Client: Which surface of the target does this nanobody cover?

Consultant: It lies across the beta sheet and adjoining loops of CyaY, an iron-sulfur cluster assembly protein from Alphaproteobacteria.

Client: Here is the target: MDASAFEELAAKTLESLFEAIDDAIGDDADVDFDNGILTVELEDGRAYVVNKHAPNLQIWLSSPISGAAHFAFDEAIGAWLSTRGGETLMEVLNTEFSQIAGEQVSLS

And the starting nanobody: EVQLVESGGGLVQPGRSLTLSCAASGFTSDIANVGWYRQAPGKQRELVAAILDENIYYADSVKGRFTISRDNAKNSIYLQMNSLRPEDTALYYCAAEDEDDDEEYWGQGTQVTVSS

Here is the predicted structure of the unmutated complex.
């Protein structure tokens, strides 16, 4: 994937995540997408941060539960896959937001 | 051996200013994400400010009062804290991510106490 394709896909991904997370938990969290950064600020002050890291063609997650993780787009599965393998970005967020909400959250 | 060492904490009166510094050493690649976190007694650690590649984030509670910056020549990260309030009292940590791995590195923390 070239840099131009990455920028377009990553921006679309973050925009879609913003809308989905805001719809799912926006009454209980401050969800914002500004200046290329997606943030989810929980009522207790903990925050999720999701940003693009263009030099490596990755989306980076800072989770107050699981810590730092880097995701690269895998064209074969059509998803942002952890660089350590195993989980996609969506799987991590679905799991963690379900824990926070106390009910099942399924993004997109 | 990656090290982050915070300094600049102390006891100050409300309305005053402090500058926190974080000296980074031992990184073998670029540091792309840096941040300042704080933890008050009995509370969760919260993100205060971050430089995320070319973009900057501030928590709502500090916007307009705190400024994060970095000096790559000195491998240092700074937090300028103005108009300090008692609720800013916390142990402040700097953190950084190495570009080449999924590791998040943390300093030992520097205490800031805002009290009359």
């Amino acid at each position: 994937m070239d840099a131009s394709a990455f920028e377009e896909l990553a921006a679309k991904t973050l925009e879609s995540l913003f809308e989905a997370i805001d719809d799912a938990i926006g009454d209980d969290a401050d969800v914002d997408f500004d200046n290329g950064i997606l943030t989810v600020e929980l009522e207790d002050g903990r925050a999720y941060v999701v940003n693009k890291h263009a030099p490596n063609l990755q989306i980076w997650l800072s989770s107050p539960i699981s810590g730092a993780a880097h995701f690269a787009f895998d064209e074969a599965i059509g998803a942002w896959l952890s660089t350590r393998g195993g989980e996609t970005l969506m799987e991590v967020l679905n799991t963690e937001f379900s824990q926070i909400a106390g009910e099942q959250v399924s993004l997109s | 051996e990656v090290q982050l060492v915070e300094s600049g904490g102390g006891l100050v009166q409300p309305g005053r200013s402090l500058t926190l510094s974080c000296a980074a050493s031992g990184f073998t690649s670029d540091i792309a994400n840096v941040g300042w976190y704080r933890q008050a007694p009995g509370k969760q650690r919260e993100l205060v400010a971050a430089i995320l590649d070319e973009n900057i984030y501030y928590a709502d509670s500090v916007k307009g009062r705190f400024t994060i910056s970095r000096d790559n020549a000195k491998n240092s990260i700074y937090l300028q804290m103005n108009s300090l309030r008692p609720e800013d009292t916390a142990l402040y940590y700097c953190a950084a991510e190495d570009e080449d791995d999924d590791e998040e590195y943390w300093g030992q923390g520097t205490q800031v106490t805002v009290s009359s």

Consultant: Numbering is sequential along each chain, with no antibody scheme. All structures and outcomes here come from computation rather than measurement. Each round is compared with the reference, the best design so far.

Client: Would A32K, N33M, A59K and E104L strengthen the grip?

Consultant: No, the predicted grip is far weaker. In the reference, binder A32 and N33 rest against target W60, and N33 hydrogen-bonds to target N51. Longer side chains may crowd that spot, but the variant has no reliable placement to show it.

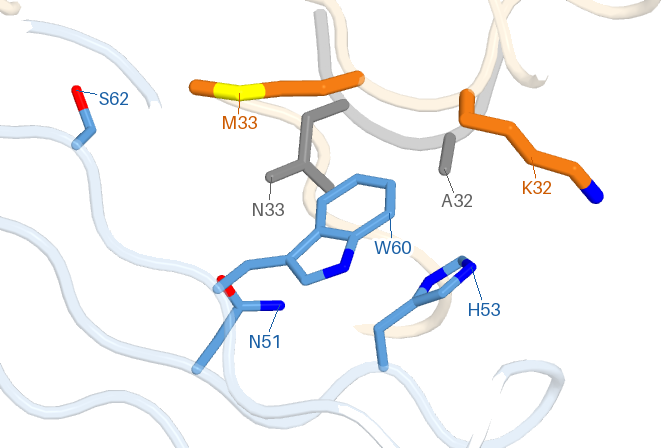
A32K and N33M near target N51 and W60, with old side chains gray, new ones orange and target residues blue. Throughout, dashed lines are the polar contacts of just the one model drawn; the text goes by what most predictions agree on, which may be fewer bonds.

Client: With Y57W, E99D, D101P and D102F, would the binder hold on more firmly?

Consultant: No, it is expected to hold about as firmly, so the reference stays. Binder D99 gains hydrogen bonds to target H53 and N56, while binder F102 gives up a salt bridge to target R84. Gains and losses may cancel.

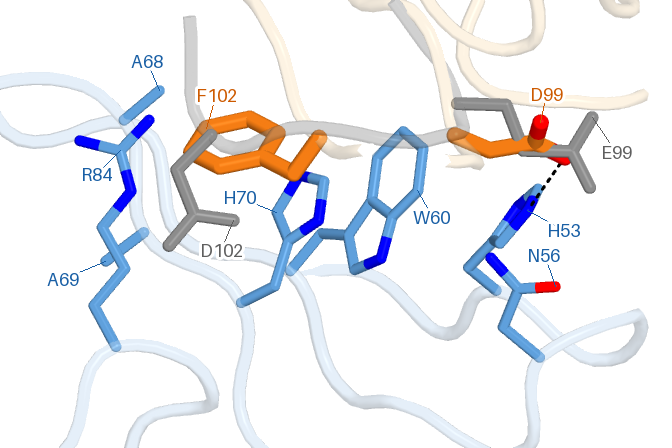
D102F and E99D with target H53, N56, H70 and R84.

Client: How does the variant with N33R, I56V, Y57N and A59G compare?

Consultant: It is predicted to bind far more weakly. It replaces binder N33 and Y57, which touch target W60 and T39 respectively, but no dependable complex emerges to reveal which change matters.

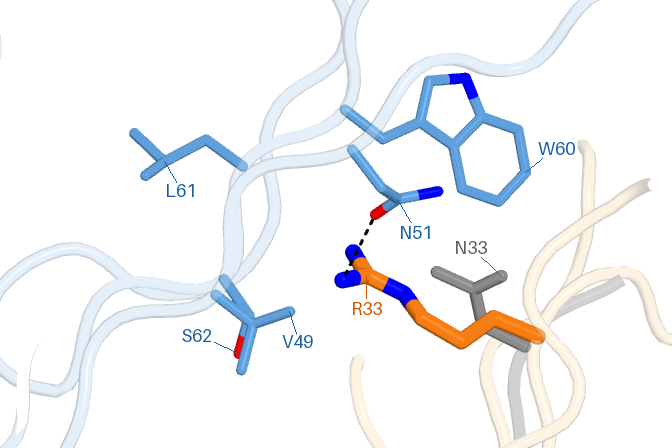
N33R near target V49, N51 and W60.

Client: Would Y57K, E97Q, D102S and E103D make binding weaker or stronger?

Consultant: Stronger, by prediction, and this becomes the reference. Binder K57 keeps the contact with target T39 and adds a salt bridge to target D32. Binder Q97 adds a hydrogen bond to target S62, and the salt bridge to target R84 passes from binder position 102 to D103. Lysine plausibly suits that acidic edge of the sheet, though no change is isolated.

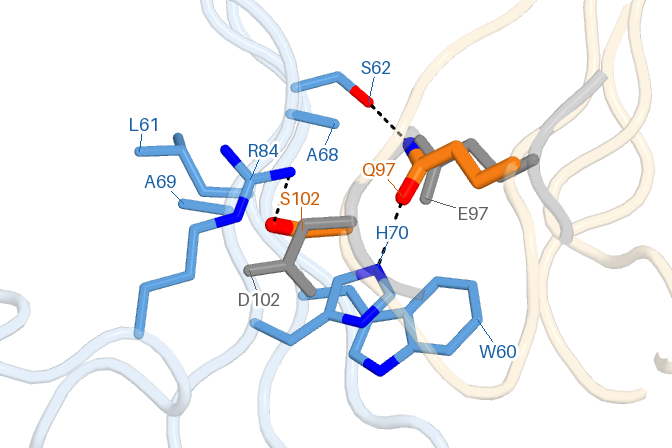
D102S and E97Q with target S62, H70 and R84.

Client: Would swapping in L52F, N55H and S102R improve our hit?

Consultant: No, it is a large predicted setback. Binder S102 hydrogen-bonds to target R84, whereas arginine puts another positive charge beside it. Binder H55 also loses the hydrogen bond to the backbone of target N35. Both could contribute.

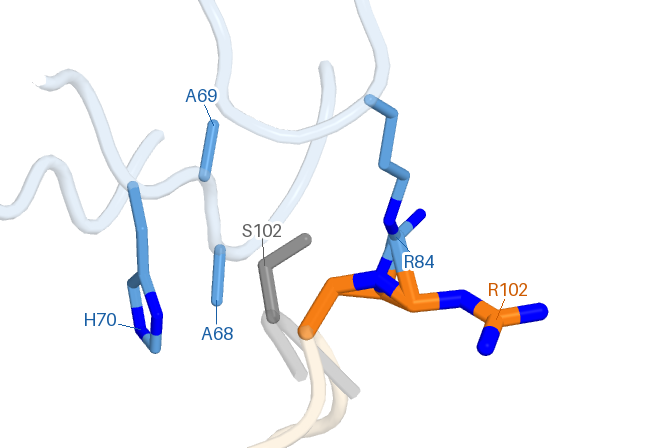
S102R beside target H70 and R84.

Client: What would L52I, D101T, S102T and E104D do to complex formation?

Consultant: It is predicted to be strongly disfavoured. The changed residues keep most contacts and even add hydrogen bonds, but binder Q97 loses its bonds to target S62 and H70. The harm may therefore be indirect.

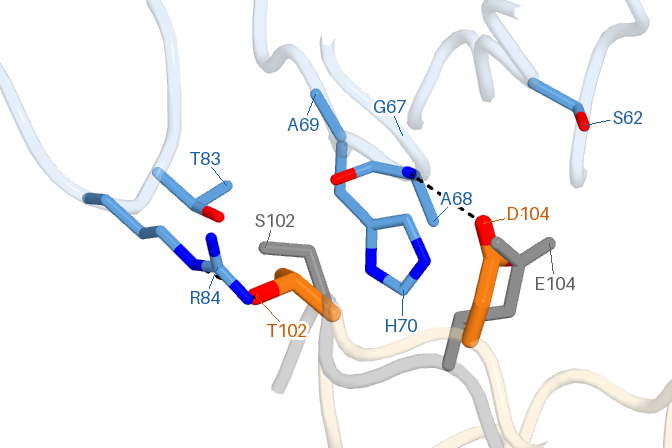
S102T and E104D with target A68, H70 and R84.

Client: Would L52I alone strengthen the grip?

Consultant: No, it weakens the modelled grip. Leucine touches target I37, V49 and N51, while isoleucine, branched nearer the backbone, misses V49. Binder Q97 again loses both hydrogen bonds, suggesting that the effect spreads across the interface.

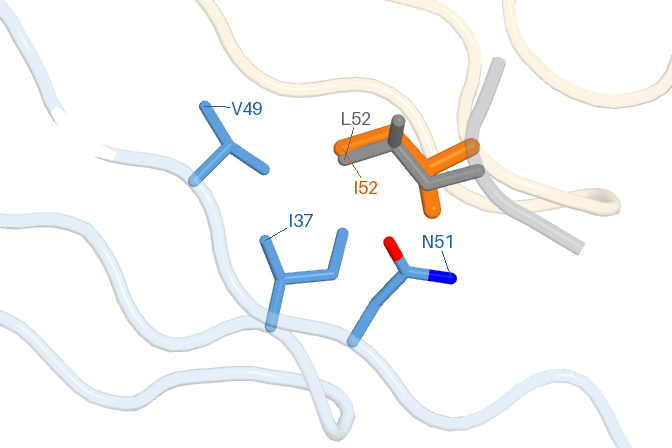
L52I with target I37, V49 and N51.

Client: With N33F, L52I and D98S, would the binder hold on more firmly?

Consultant: Yes, more firmly in the prediction, and all three carry forward. Binder F33 trades a hydrogen bond to target N51 for packing against target V49, W60 and S62. Since L52I alone hurts and binder S98 only grazes the target, the ring is the likeliest contributor, perhaps by covering the V49 that isoleucine leaves. That remains an inference.

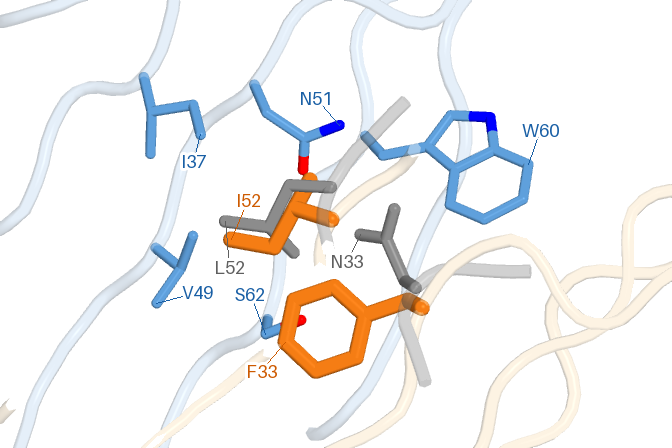
N33F and L52I with target I37, V49 and W60.

Client: How does E99D bind compared with this reference?

Consultant: It is computed to bind more tightly and becomes the reference. Glutamate leans on target H53, whereas the shorter aspartate hydrogen-bonds to it and keeps the backbone bond to target N56. With the charge unchanged, better reach seems the explanation. The companion changes in round two may mask this benefit.

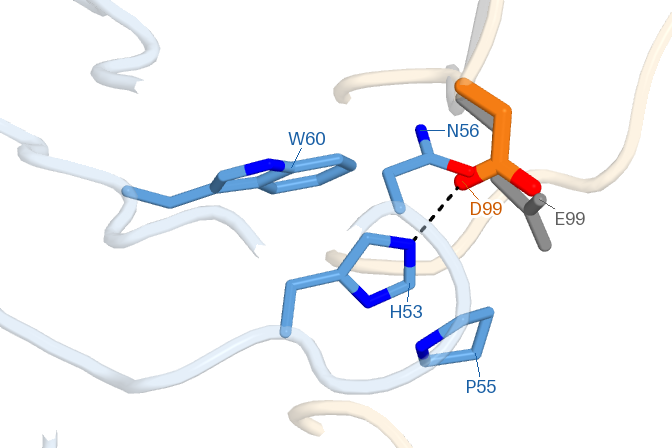
E99D with target H53 and N56.

Client: Would K57Y, S98E and S102G make binding weaker or stronger?

Consultant: Weaker is the prediction. Binder Y57 finds a hydrogen bond to target E41 but forfeits the salt bridge to target D32, and binder G102 loses the hydrogen bond to target R84. Those losses probably outweigh the gains.

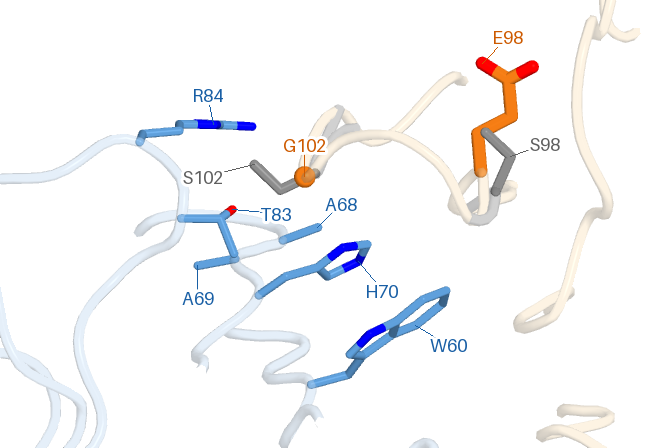
S102G and S98E near target W60, H70 and R84.

Client: Would moving to D30S, F33N, S102E and E104R in the binder improve our hit?

Consultant: No, a major setback is expected. The binder loses its ring against target W60 and its serine beside target R84, and no convincing bound arrangement appears. The cause cannot be narrowed to one change.

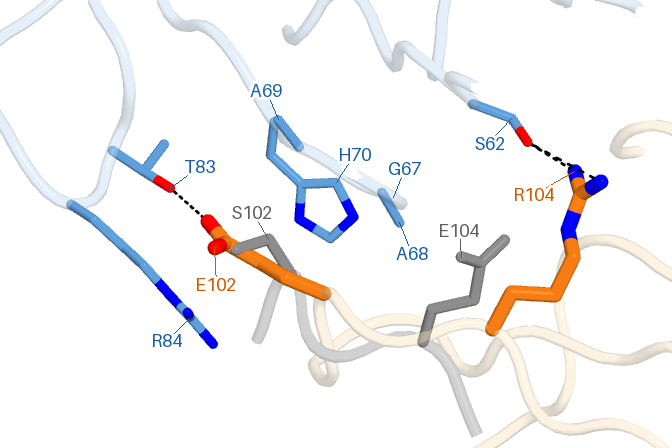
S102E and E104R near target A68, H70 and R84.

Client: What is the outcome of N55S for complex formation?

Consultant: It is predicted to be about unaffected, so the reference stays. Binder N55 rests on target I37, which serine only brushes. That contact apparently contributes little here.

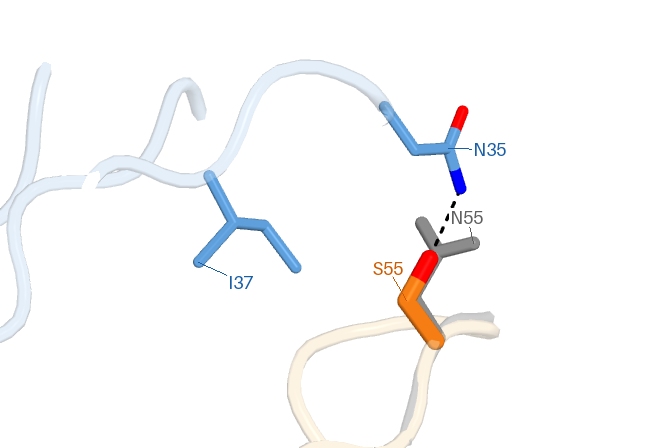
N55S beside target N35 and I37.

Client: Would A59Y strengthen the grip?

Consultant: No, the computed grip weakens. Alanine scarcely reaches target E41, while tyrosine lies against target T39 and E41. Elsewhere, binder D53 and D99 lose hydrogen bonds to target H53 and N56 respectively. The added bulk may nudge the binder away from more useful contacts.

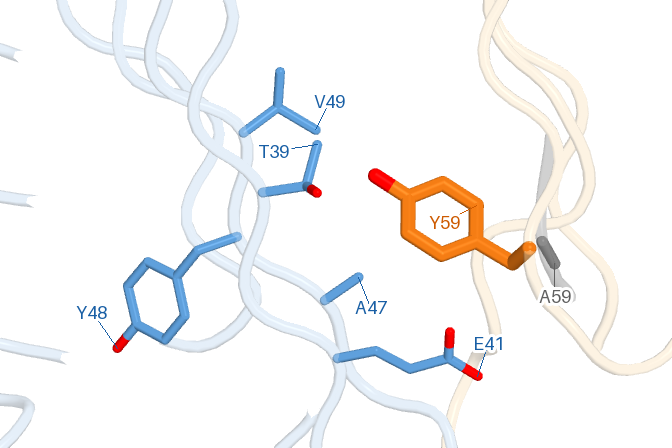
A59Y with target T39 and E41.

Client: Given F33Q, S102G and E104I, would the binder hold on more firmly?

Consultant: No, far less firmly, as modelled. The changes remove the aromatic packing on target V49 and W60 and the hydroxyl near target R84. Either could matter, but the variant cannot be placed with confidence.

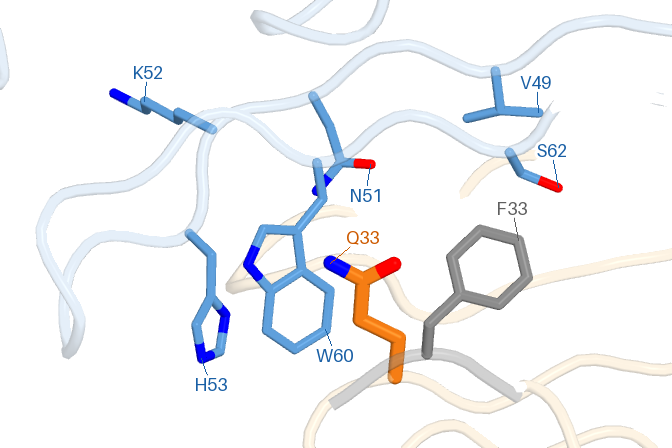
F33Q near target V49, W60 and S62.

Client: How does D101F compare with the reference?

Consultant: Its predicted binding is much weaker. Binder D101 makes a backbone hydrogen bond to target H70, which phenylalanine could in principle keep, so the contacts do not explain this. Aspartate may support the shape of CDR3, though there is no trustworthy variant complex to check.

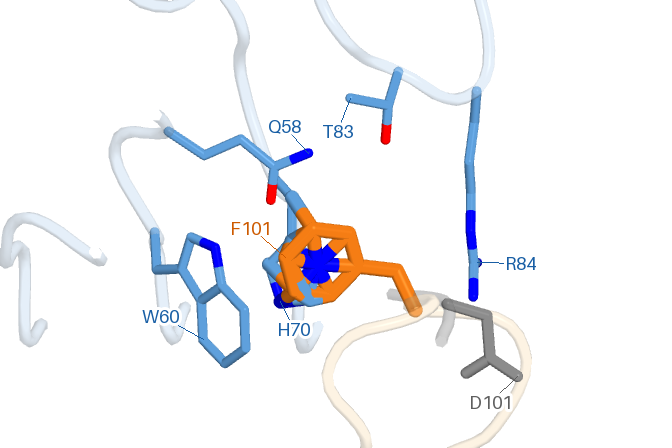
D101F near target W60, H70 and R84.

Client: Would D53T bind weaker or stronger?

Consultant: Far weaker, the prediction says. Binder D53 hydrogen-bonds to target H53, and with threonine no clear binding position emerges. A neutral, branched side chain probably cannot stand in for that carboxylate.

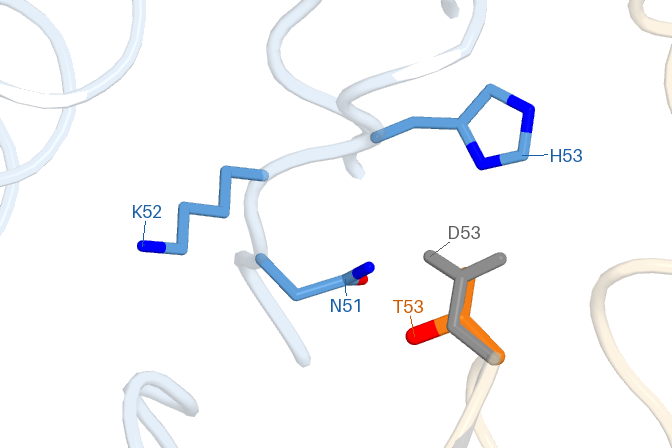
D53T near target N51, K52 and H53.

Client: Which design comes out best overall?

Consultant: The one from round nine, with N33F, L52I, Y57K, E97Q, D98S, E99D, D102S and E103D. It is predicted to bind far better than the start, with a confidently modelled interface.

Its sequence is: EVQLVESGGGLVQPGRSLTLSCAASGFTSDIAFVGWYRQAPGKQRELVAAIIDENIKYADSVKGRFTISRDNAKNSIYLQMNSLRPEDTALYYCAAQSDDDSDEYWGQGTQVTVSS

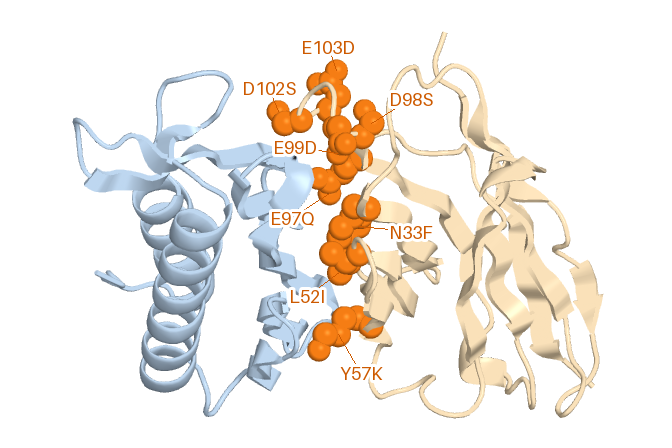
The final complex, with the target pale blue, the binder pale orange and side chains that differ from the start as orange spheres.

Client: So what does this target want from a binder?

Consultant: The predictions favour a hydrophobic centre ringed by polar contacts. Binder F33 covers target V49 and W60, with an aliphatic residue at binder position 52 against target I37. Aspartates at binder positions 53 and 99 hydrogen-bond to target H53. Single changes support both, as well as keeping binder D101 and a small residue at 59.

The favoured design also pairs binder K57 with target D32, binder Q97 with target S62 and H70, and binder S102 and D103 with target R84. Like F33, these rest on grouped changes and are less certain. Binder position 55 tolerates serine. The predictions argue against tyrosine at 59 and phenylalanine at 101 and, more tentatively, against losing the ring at 33 or placing a positive charge beside target R84.